Target: acetolactate synthase 2 small subunit, from Gammaproteobacteria: MKHTLFIVAKQRPEVLERLLRVTRHRGFSIINMQVHLNDEGLIEVNMQVQSARAVTLLSNQLDKLIDVTCCEVLNNANSAHCANE
Starting binder, an antibody Fv with heavy chain (HC) and light chain (LC), each numbered sequentially from its first residue: VH: EVQLQESGPSLVKPSQTLSLTCSVTGDSITLNHWSWIRKFPGNKLEYMGYISTDGDAYYHPSLKSRISITRDTSKNQHYLQLSSVTTEDTATYYCANAERRYWGEGTLVTVSA VL: DIVLTQSPATLSVTPGDSVSLSCRASQSISRSLHWYQQKSHESPRLLIKYGTIRESGIPSRFSGSGSGTDFTLSINSVETEDFGMYFCQQSQNLPYTFGGGTKLEIK

Predicted structure:
Amino acid sequence: MKHTLFIVAKQRPEVLERLLRVTRHRGFSIINMQVHLNDEGLIEVNMQVQSARAVTLLSNQLDKLIDVTCCEVLNNANSAHCANE
Amino acid sequence: EVQLQESGPSLVKPSQTLSLTCSVTGDSITLNHWSWIRKFPGNKLEYMGYISTDGDAYYHPSLKSRISITRDTSKNQHYLQLSSVTTEDTATYYCANAERRYWGEGTLVTVSA
Amino acid sequence: DIVLTQSPATLSVTPGDSVSLSCRASQSISRSLHWYQQKSHESPRLLIKYGTIRESGIPSRFSGSGSGTDFTLSINSVETEDFGMYFCQQSQNLPYTFGGGTKLEIK
């Protein structure tokens, strides 16, 4: 099952490494990852993951990280709903 | 737990310098970006600029010749100065954190002769 | 500068109605659109960040949708405490800009 996560974090030396380590430890494979440092010194991460496990196992753990200010699972089915089902 | 409070004079004469202080509690000002935003009569909001974790500032281009945002890390305060004010600078001034999750209460500054 | 156009300027409703507020950007701002509520004599309150993500502590009747140039704030079953001003704001490009606001008022 594939899921897209949107993560916003403060720019700290270890924050990206920590995101990757948690993702690996929860048993999720990264298919695609984009990282952008915005003008306010925040890292915006779009990360597509794949696992047989529930994505909430990953998103809940990522949301607990001290430098992470936002972690959301983006749902493409909800976007299709907004396109007049 | 983060709290912001603006302070400064509520009345400023044209051509003078408007000076405001934002006092921050519950967070260190060196660990975040901090913004100034103003709301004009008629509900128009303008993002004025920010001060970064390193003490560098960004300013709105229309204000760049008149604006200064500085800080005093020992007092955990940051400051707005706007020179050569006119009545068009009458507004409620807010300080906010980078994500604009926390806002001060705002302070109305009236520019009139 | 990126111009954000909010419509309608005023929306008069009865509590219990469901409403949608529009924000349109003059160019693509991707997901970098945020919604604020401001009641009389209060500071703005962040409701929705990055187009769709509800801020912690915001009631579930508030939701956001859209990306690119067209964004919507939806309030399902308006409550009396929801009346006030609503602003959108973009953080894609400096200078950051706000929309002109939508006033939500009791009919």

The structures and the binding outcomes below all come from computation; none was measured in a laboratory.

### Trial 1: LC R31Y

Q: R31 sits in CDR-L1 and makes only slight contact with target F6 and L74. The edit replaces this long, positively charged side chain with an aromatic one. Does the design gain or lose?

A: It loses: the edited design is a poorer predicted binder than the start, which stays as the baseline. The model gives no reliable placement for Y31, so its contacts are unknown. R31 had little contact to lose, and the contacts do not explain the result.

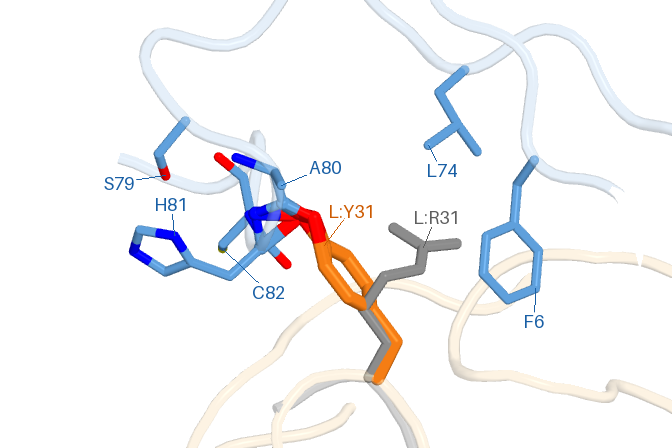
Close-up of LC R31Y near target F6, L74, S79, A80, H81 and C82, with the old side chain in gray, the new one orange and the target's residues blue. These views use one predicted model apiece and draw its polar contacts as dashes; the text goes by what most predictions agree on, which may be fewer bonds.

### Trial 2: HC H33K

Q: H33, in CDR-H1, hydrogen-bonds to the backbone of target E40 and also packs against that residue. The edit puts a lysine there, positively charged and facing an acidic neighbour. Is that enough to help?

A: No. Predicted affinity is lower, and the baseline does not change. The modelled position of K33 is too uncertain to read contacts from. A likely reason is that lysine gives up the histidine's aromatic ring, and a positive charge near E40 does not make up for it.

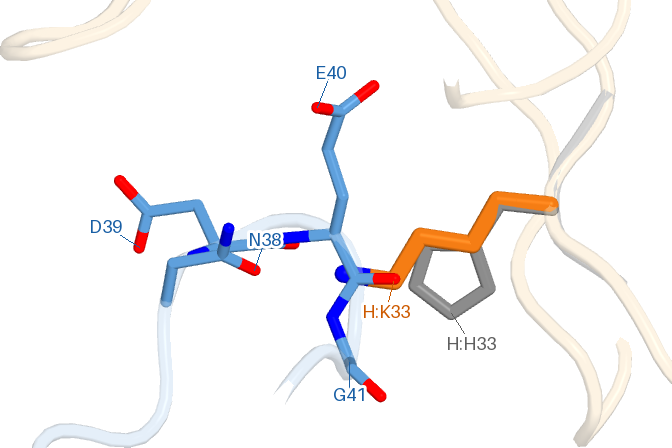
Close-up of HC H33K, the variant laid onto the earlier design's pose, with target N38, D39, E40 and G41.

### Trial 3: LC L94Y

Q: L94, in CDR-L3, packs against target D39. The edit swaps leucine for the larger tyrosine, which has a ring and a hydroxyl. Does the extra surface pay off?

A: The edit is predicted to impair binding, so L94 stays in the baseline. No trustworthy pose is available for Y94. The bulkier side chain may fit poorly beside D39, but the model shows no contacts that would confirm it.

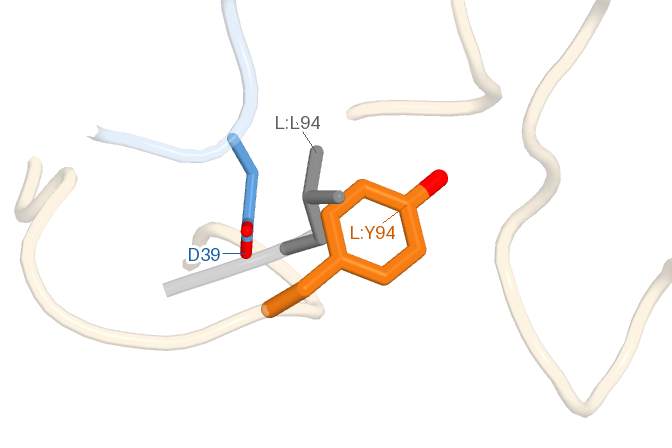
Close-up of LC L94Y, with target D39.

### Trial 4: LC S32R

Q: S32, in CDR-L1, has no lasting contact with the target. The edit replaces this small polar residue with a long, positively charged arginine. What happens to the interface?

A: The modelled interaction gets stronger, and R32 is carried forward into a new baseline. R32 packs on target H36 and forms a salt bridge with target E44. Elsewhere, HC R101 gains a hydrogen bond to the backbone of target T69. The likely reason is charge: arginine can reach and pair with an acidic residue that serine leaves unused.

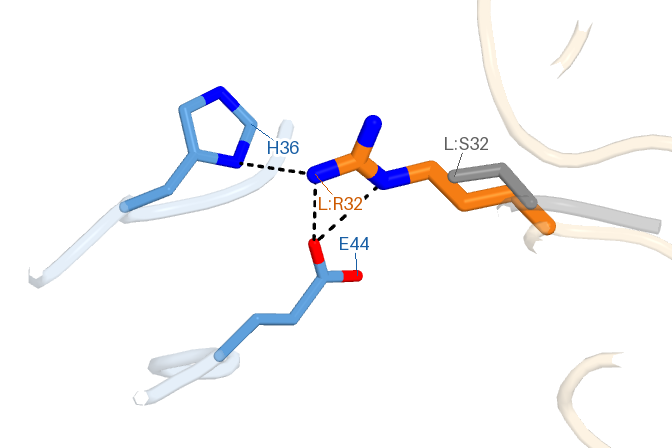
Close-up of LC S32R, with target H36 and E44.

### Trial 5: HC R100L

Q: R100, in CDR-H3, forms a salt bridge with target E40. The edit keeps a sizeable side chain but makes it nonpolar. Can leucine stand in for arginine?

A: The loss is large: this is a much poorer predicted binder, and R100 remains in the baseline. L100 has no dependable modelled pose. Leucine carries no charge, so it cannot form the salt bridge with E40, which probably accounts for much of the drop.

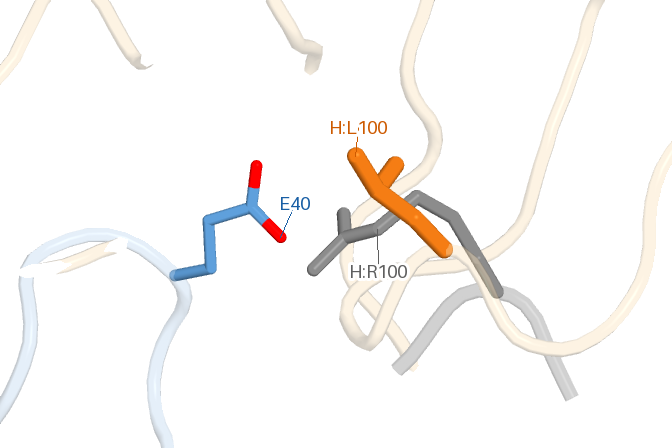
Close-up of HC R100L, with target E40.

### Trial 6: LC L94N

Q: The LC position 94 comes up again, with L94 still packing on target D39. This edit brings in asparagine, which is smaller than tyrosine and able to hydrogen-bond. Does a polar partner suit D39 better?

A: Predicted affinity is lower, and the baseline keeps L94. N94 still packs on D39 and even adds a hydrogen bond to it, while HC R101 loses its hydrogen bond to the backbone of target T69. The local contacts therefore do not explain the result. With tyrosine also poorer here, leucine's nonpolar character may be what matters.

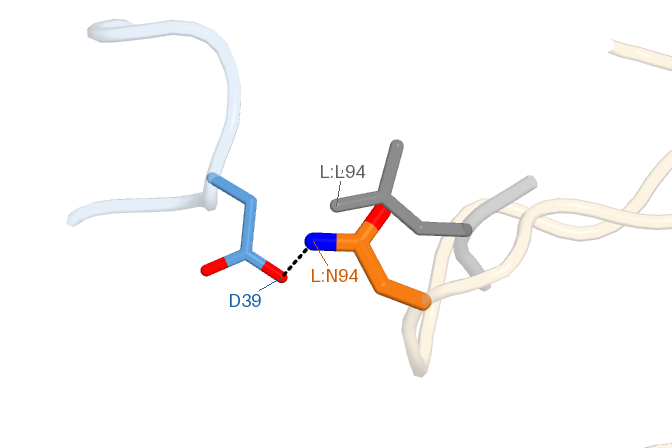
Close-up of LC L94N, with target D39.

### Trial 7: LC Y50G

Q: Y50, in CDR-L2, packs on target F6, V8 and E44 and hydrogen-bonds to E44. The edit to glycine removes the whole side chain. How much does the design depend on it?

A: Heavily, by this prediction: the modelled interaction gets far weaker, and Y50 stays. The model cannot place the edited residue with confidence. Glycine has no ring to cover F6 and V8 and no hydroxyl to bond with E44, so the loss of that side chain is the probable cause.

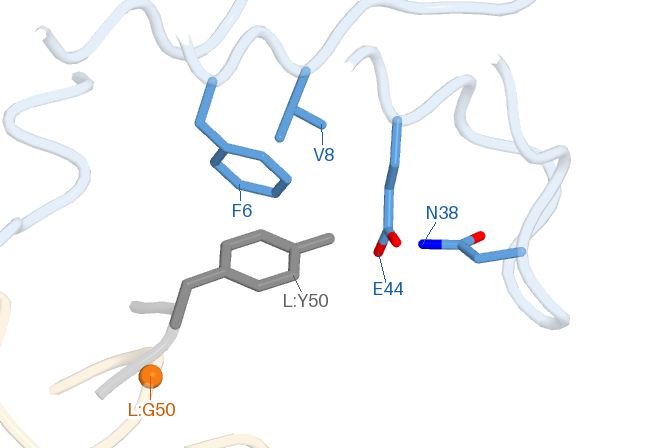
Close-up of LC Y50G, with target F6, V8, N38 and E44.

### Trial 8: HC H33Y

Q: The baseline still has H33 in CDR-H1, hydrogen-bonded to the backbone of target E40 and packed against it. This edit exchanges one aromatic residue for a larger one. Is the exchange worthwhile?

A: Yes, the edited design is a better predicted binder, and Y33 joins R32 of LC in the new baseline. Y33 packs on target E40 and G41, and the histidine's hydrogen bond to the E40 backbone is no longer seen. The larger aromatic surface probably makes up for that bond.

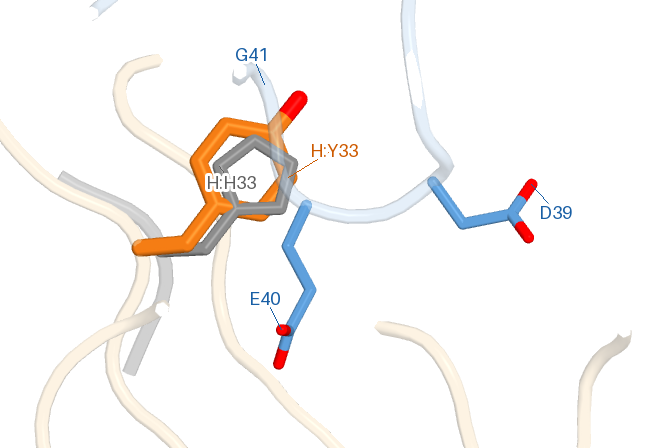
Close-up of HC H33Y, with target D39, E40 and G41.

### Trial 9: HC Y50N and HC R101F

Q: Two edits arrive together. Y50, in CDR-H2, hydrogen-bonds to the backbone of target D39 and packs on E40; it becomes a smaller asparagine. R101, in CDR-H3, has only marginal contact with target T69; it becomes phenylalanine. What does the pair do?

A: The pair is predicted to impair binding severely, and neither edit is kept. Neither new residue has a pose firm enough to interpret. The changes remove a ring at one position and a positive charge at the other, but this trial cannot tell which of them does the damage.

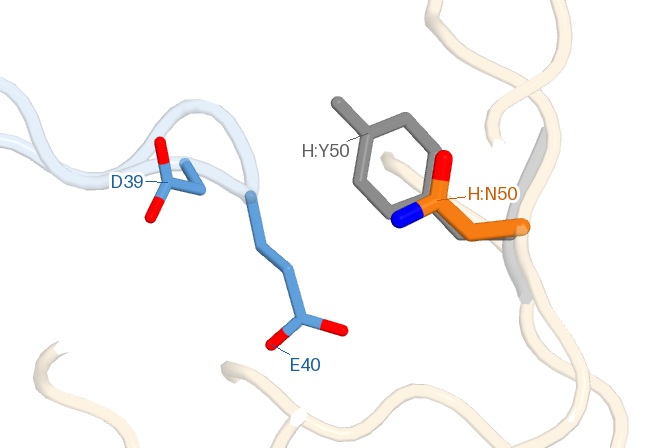
Close-up of HC Y50N, the variant laid onto the earlier design's pose, with target D39 and E40.

### Trial 10: HC R101G

Q: Now R101 of CDR-H3 is edited alone, to glycine. Its contact with target T69 is still marginal in the baseline. Does removing the side chain matter?

A: It matters a great deal: predicted affinity is much lower, and R101 stays. G101 is not confidently placed. So slight a contact does not explain so large a loss. One possibility is that glycine, the most flexible residue, loosens the CDR-H3 loop and disturbs its neighbours.

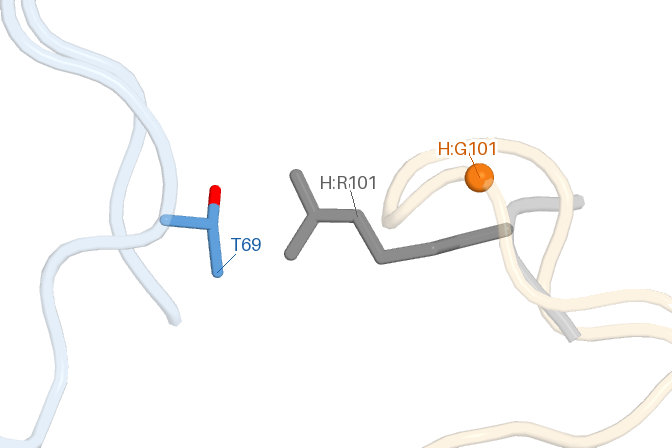
Close-up of HC R101G, with target T69.

### Trial 11: LC R32H

Q: R32, the CDR-L1 arginine carried forward earlier, packs on target H36 and holds a salt bridge with E44. The edit shortens it to histidine, which can still hydrogen-bond. Is that a fair substitute?

A: It is not; the modelled interaction gets weaker and the baseline keeps R32. H32 packs on target E44 and hydrogen-bonds to it, but the salt bridge and the H36 contact are gone. Contacts with target E40 from HC Y47, Y50 and A98 also disappear. Histidine is shorter and usually less charged than arginine, which likely makes it a weaker partner for E44.

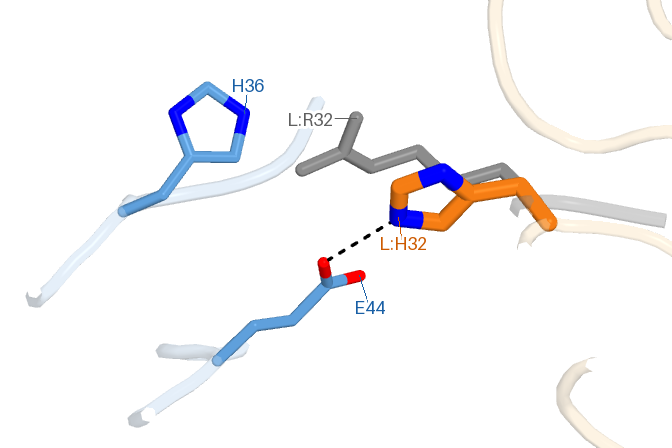
Close-up of LC R32H, with target H36 and E44.

### Trial 12: LC S28L

Q: S28, in CDR-L1, has no lasting contact with the target. The edit makes it a larger, nonpolar leucine. Does it find something to touch?

A: The edit makes next to no difference to predicted binding, and the baseline keeps S28. L28 has no steady target contact either. HC N32 gains a hydrogen bond to target K10, with no clear benefit. A position that does not touch the target is likely to tolerate such a change.

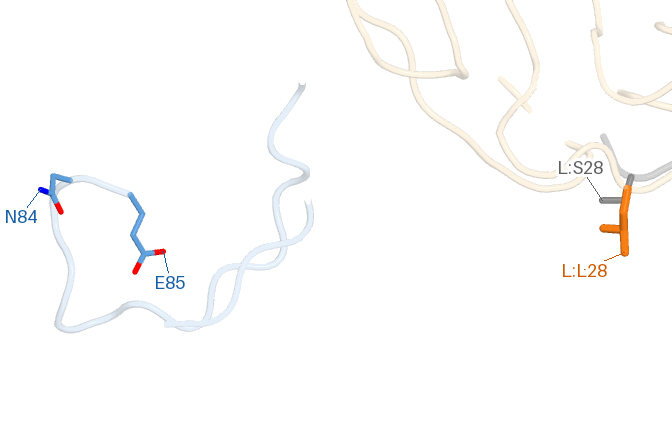
Close-up of LC S28L, with target N84 and E85.

### Trial 13: LC R31Y

Q: The edit from the first trial returns, but its surroundings have changed: the baseline now has R32 in LC and Y33 in HC. R31, in CDR-L1, packs on target F6 and hydrogen-bonds to N46. Does tyrosine fare any differently here?

A: It does. This time the edit is predicted to improve binding, and Y31 is carried forward. Y31 packs on target F6 and H81 and hydrogen-bonds to E44. Nearby, LC R32 gains a salt bridge with target E85 and LC T52 packs on N78, while LC Y50 loses its hydrogen bond to E44. Tyrosine's ring suits aromatic neighbours such as F6 and H81, a likely source of the gain. Why the two settings differ is not settled by the contacts.

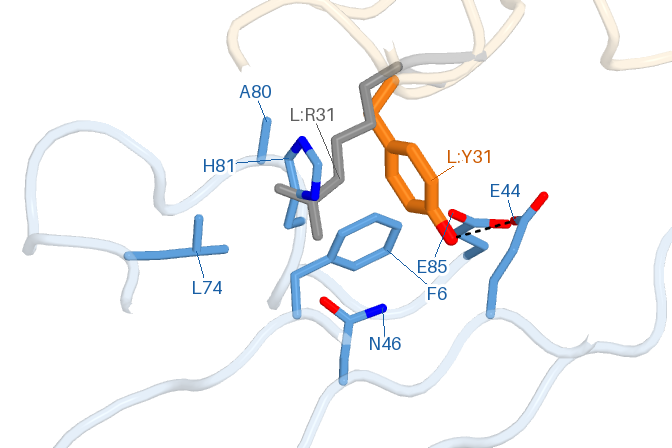
Close-up of LC R31Y, with target F6, E44, N46, L74, A80, H81 and E85.

### Trial 14: LC Y50D

Q: Y50 of CDR-L2 packs on target F6, V8 and E44, and its backbone hydrogen-bonds to H81. The edit replaces the ring with a short, negatively charged aspartate. Can the site accept it?

A: The prediction says no, by a wide margin: the design is a far poorer predicted binder, and Y50 stays. The pose of D50 is too uncertain to describe. Like glycine before it, aspartate lacks the ring that covers F6 and V8, and its negative charge is also a poor match for E44.

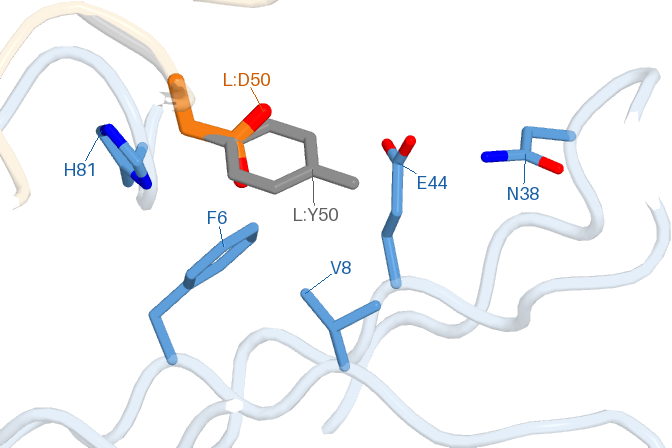
Close-up of LC Y50D, the variant laid onto the earlier design's pose, with target F6, V8, N38, E44 and H81.

### Trial 15: HC R100K and LC S30K

Q: Again two edits come together. R100, in CDR-H3, forms the salt bridge with target E40 and becomes lysine. S30, in CDR-L1, hydrogen-bonds to target E85 and also becomes lysine. What is the combined effect?

A: Predicted affinity is higher, and both edits enter the baseline. K100 keeps the salt bridge with E40. K30 forms one with E85 and hydrogen-bonds to the backbone of target N84. HC Y47 now packs on E40 and HC A98 on L42; LC Y31 exchanges its hydrogen bond to E44 for one to N46, and LC T52 no longer packs on N78. The added positive charge beside E85 is a plausible source of the gain, but the trial does not separate the two edits.

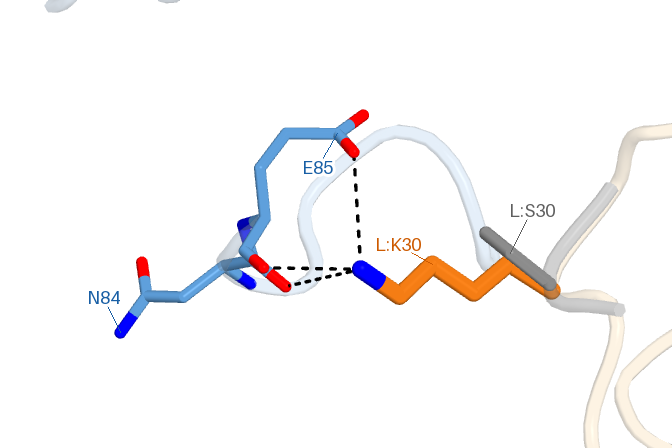
Close-up of LC S30K, with target N84 and E85.

### Trial 16: HC K100M

Q: K100, in CDR-H3, now holds the salt bridge with target E40. The edit to methionine keeps a long, flexible side chain but drops the charge. Is length enough?

A: Far from it: the modelled interaction gets much weaker, and K100 stays in the baseline. M100 has no steady contact with the target, and the whole binder sits in a different pose. As with leucine here, the missing positive charge opposite E40 is the likely reason.

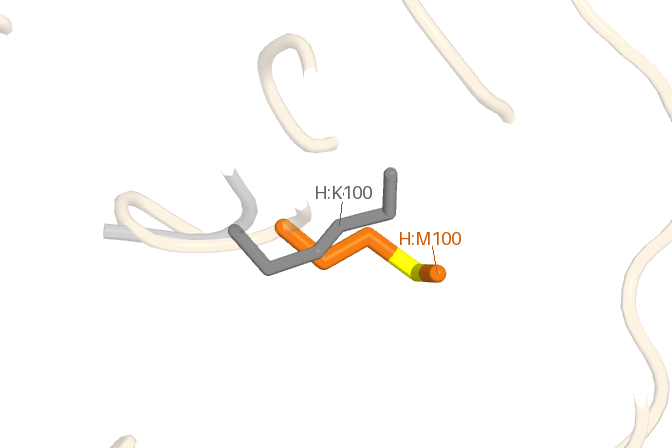
Close-up of HC K100M, with the old binder laid onto the new pose and no target residue close enough to be drawn.

### The best design

The overall best is the design from trial 15, a far better predicted binder than the start. It carries H33Y and R100K in HC, and S30K, R31Y and S32R in LC.

Best binder, HC and LC: VH: EVQLQESGPSLVKPSQTLSLTCSVTGDSITLNYWSWIRKFPGNKLEYMGYISTDGDAYYHPSLKSRISITRDTSKNQHYLQLSSVTTEDTATYYCANAEKRYWGEGTLVTVSA VL: DIVLTQSPATLSVTPGDSVSLSCRASQSIKYRLHWYQQKSHESPRLLIKYGTIRESGIPSRFSGSGSGTDFTLSINSVETEDFGMYFCQQSQNLPYTFGGGTKLEIK

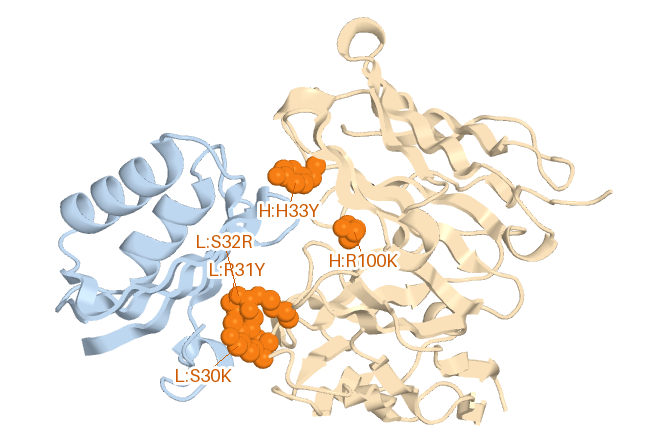
The whole final complex, with the target pale blue, the binder pale orange and the side chains that differ from the start shown as orange spheres.

### What this target wants from a binder

The predictions favor positive charge placed opposite the target's acidic residues. HC position 100 needs arginine or lysine to pair with E40; both nonpolar replacements are far poorer. LC position 32 favors arginine, near E44 and E85, over serine or histidine. Lysine at LC position 30 looks useful beside E85, though it was tried only together with HC R100K.

Aromatic side chains carry much of the rest. LC Y50 covers F6 and V8, and neither glycine nor aspartate replaces it. HC position 33 favors tyrosine against E40 and G41, with lysine poorer than the original histidine. Tyrosine at LC position 31 helps only in the later setting, so its value depends on its neighbours.

LC position 94 favors leucine over tyrosine or asparagine. HC R101 is best left alone, although its contacts do not show why. HC Y50 is worth keeping too, with more doubt, since it was edited only alongside R101. LC position 28 appears tolerant. Above all, the predictions advise against removing the charge at HC position 100 or the ring at LC position 50.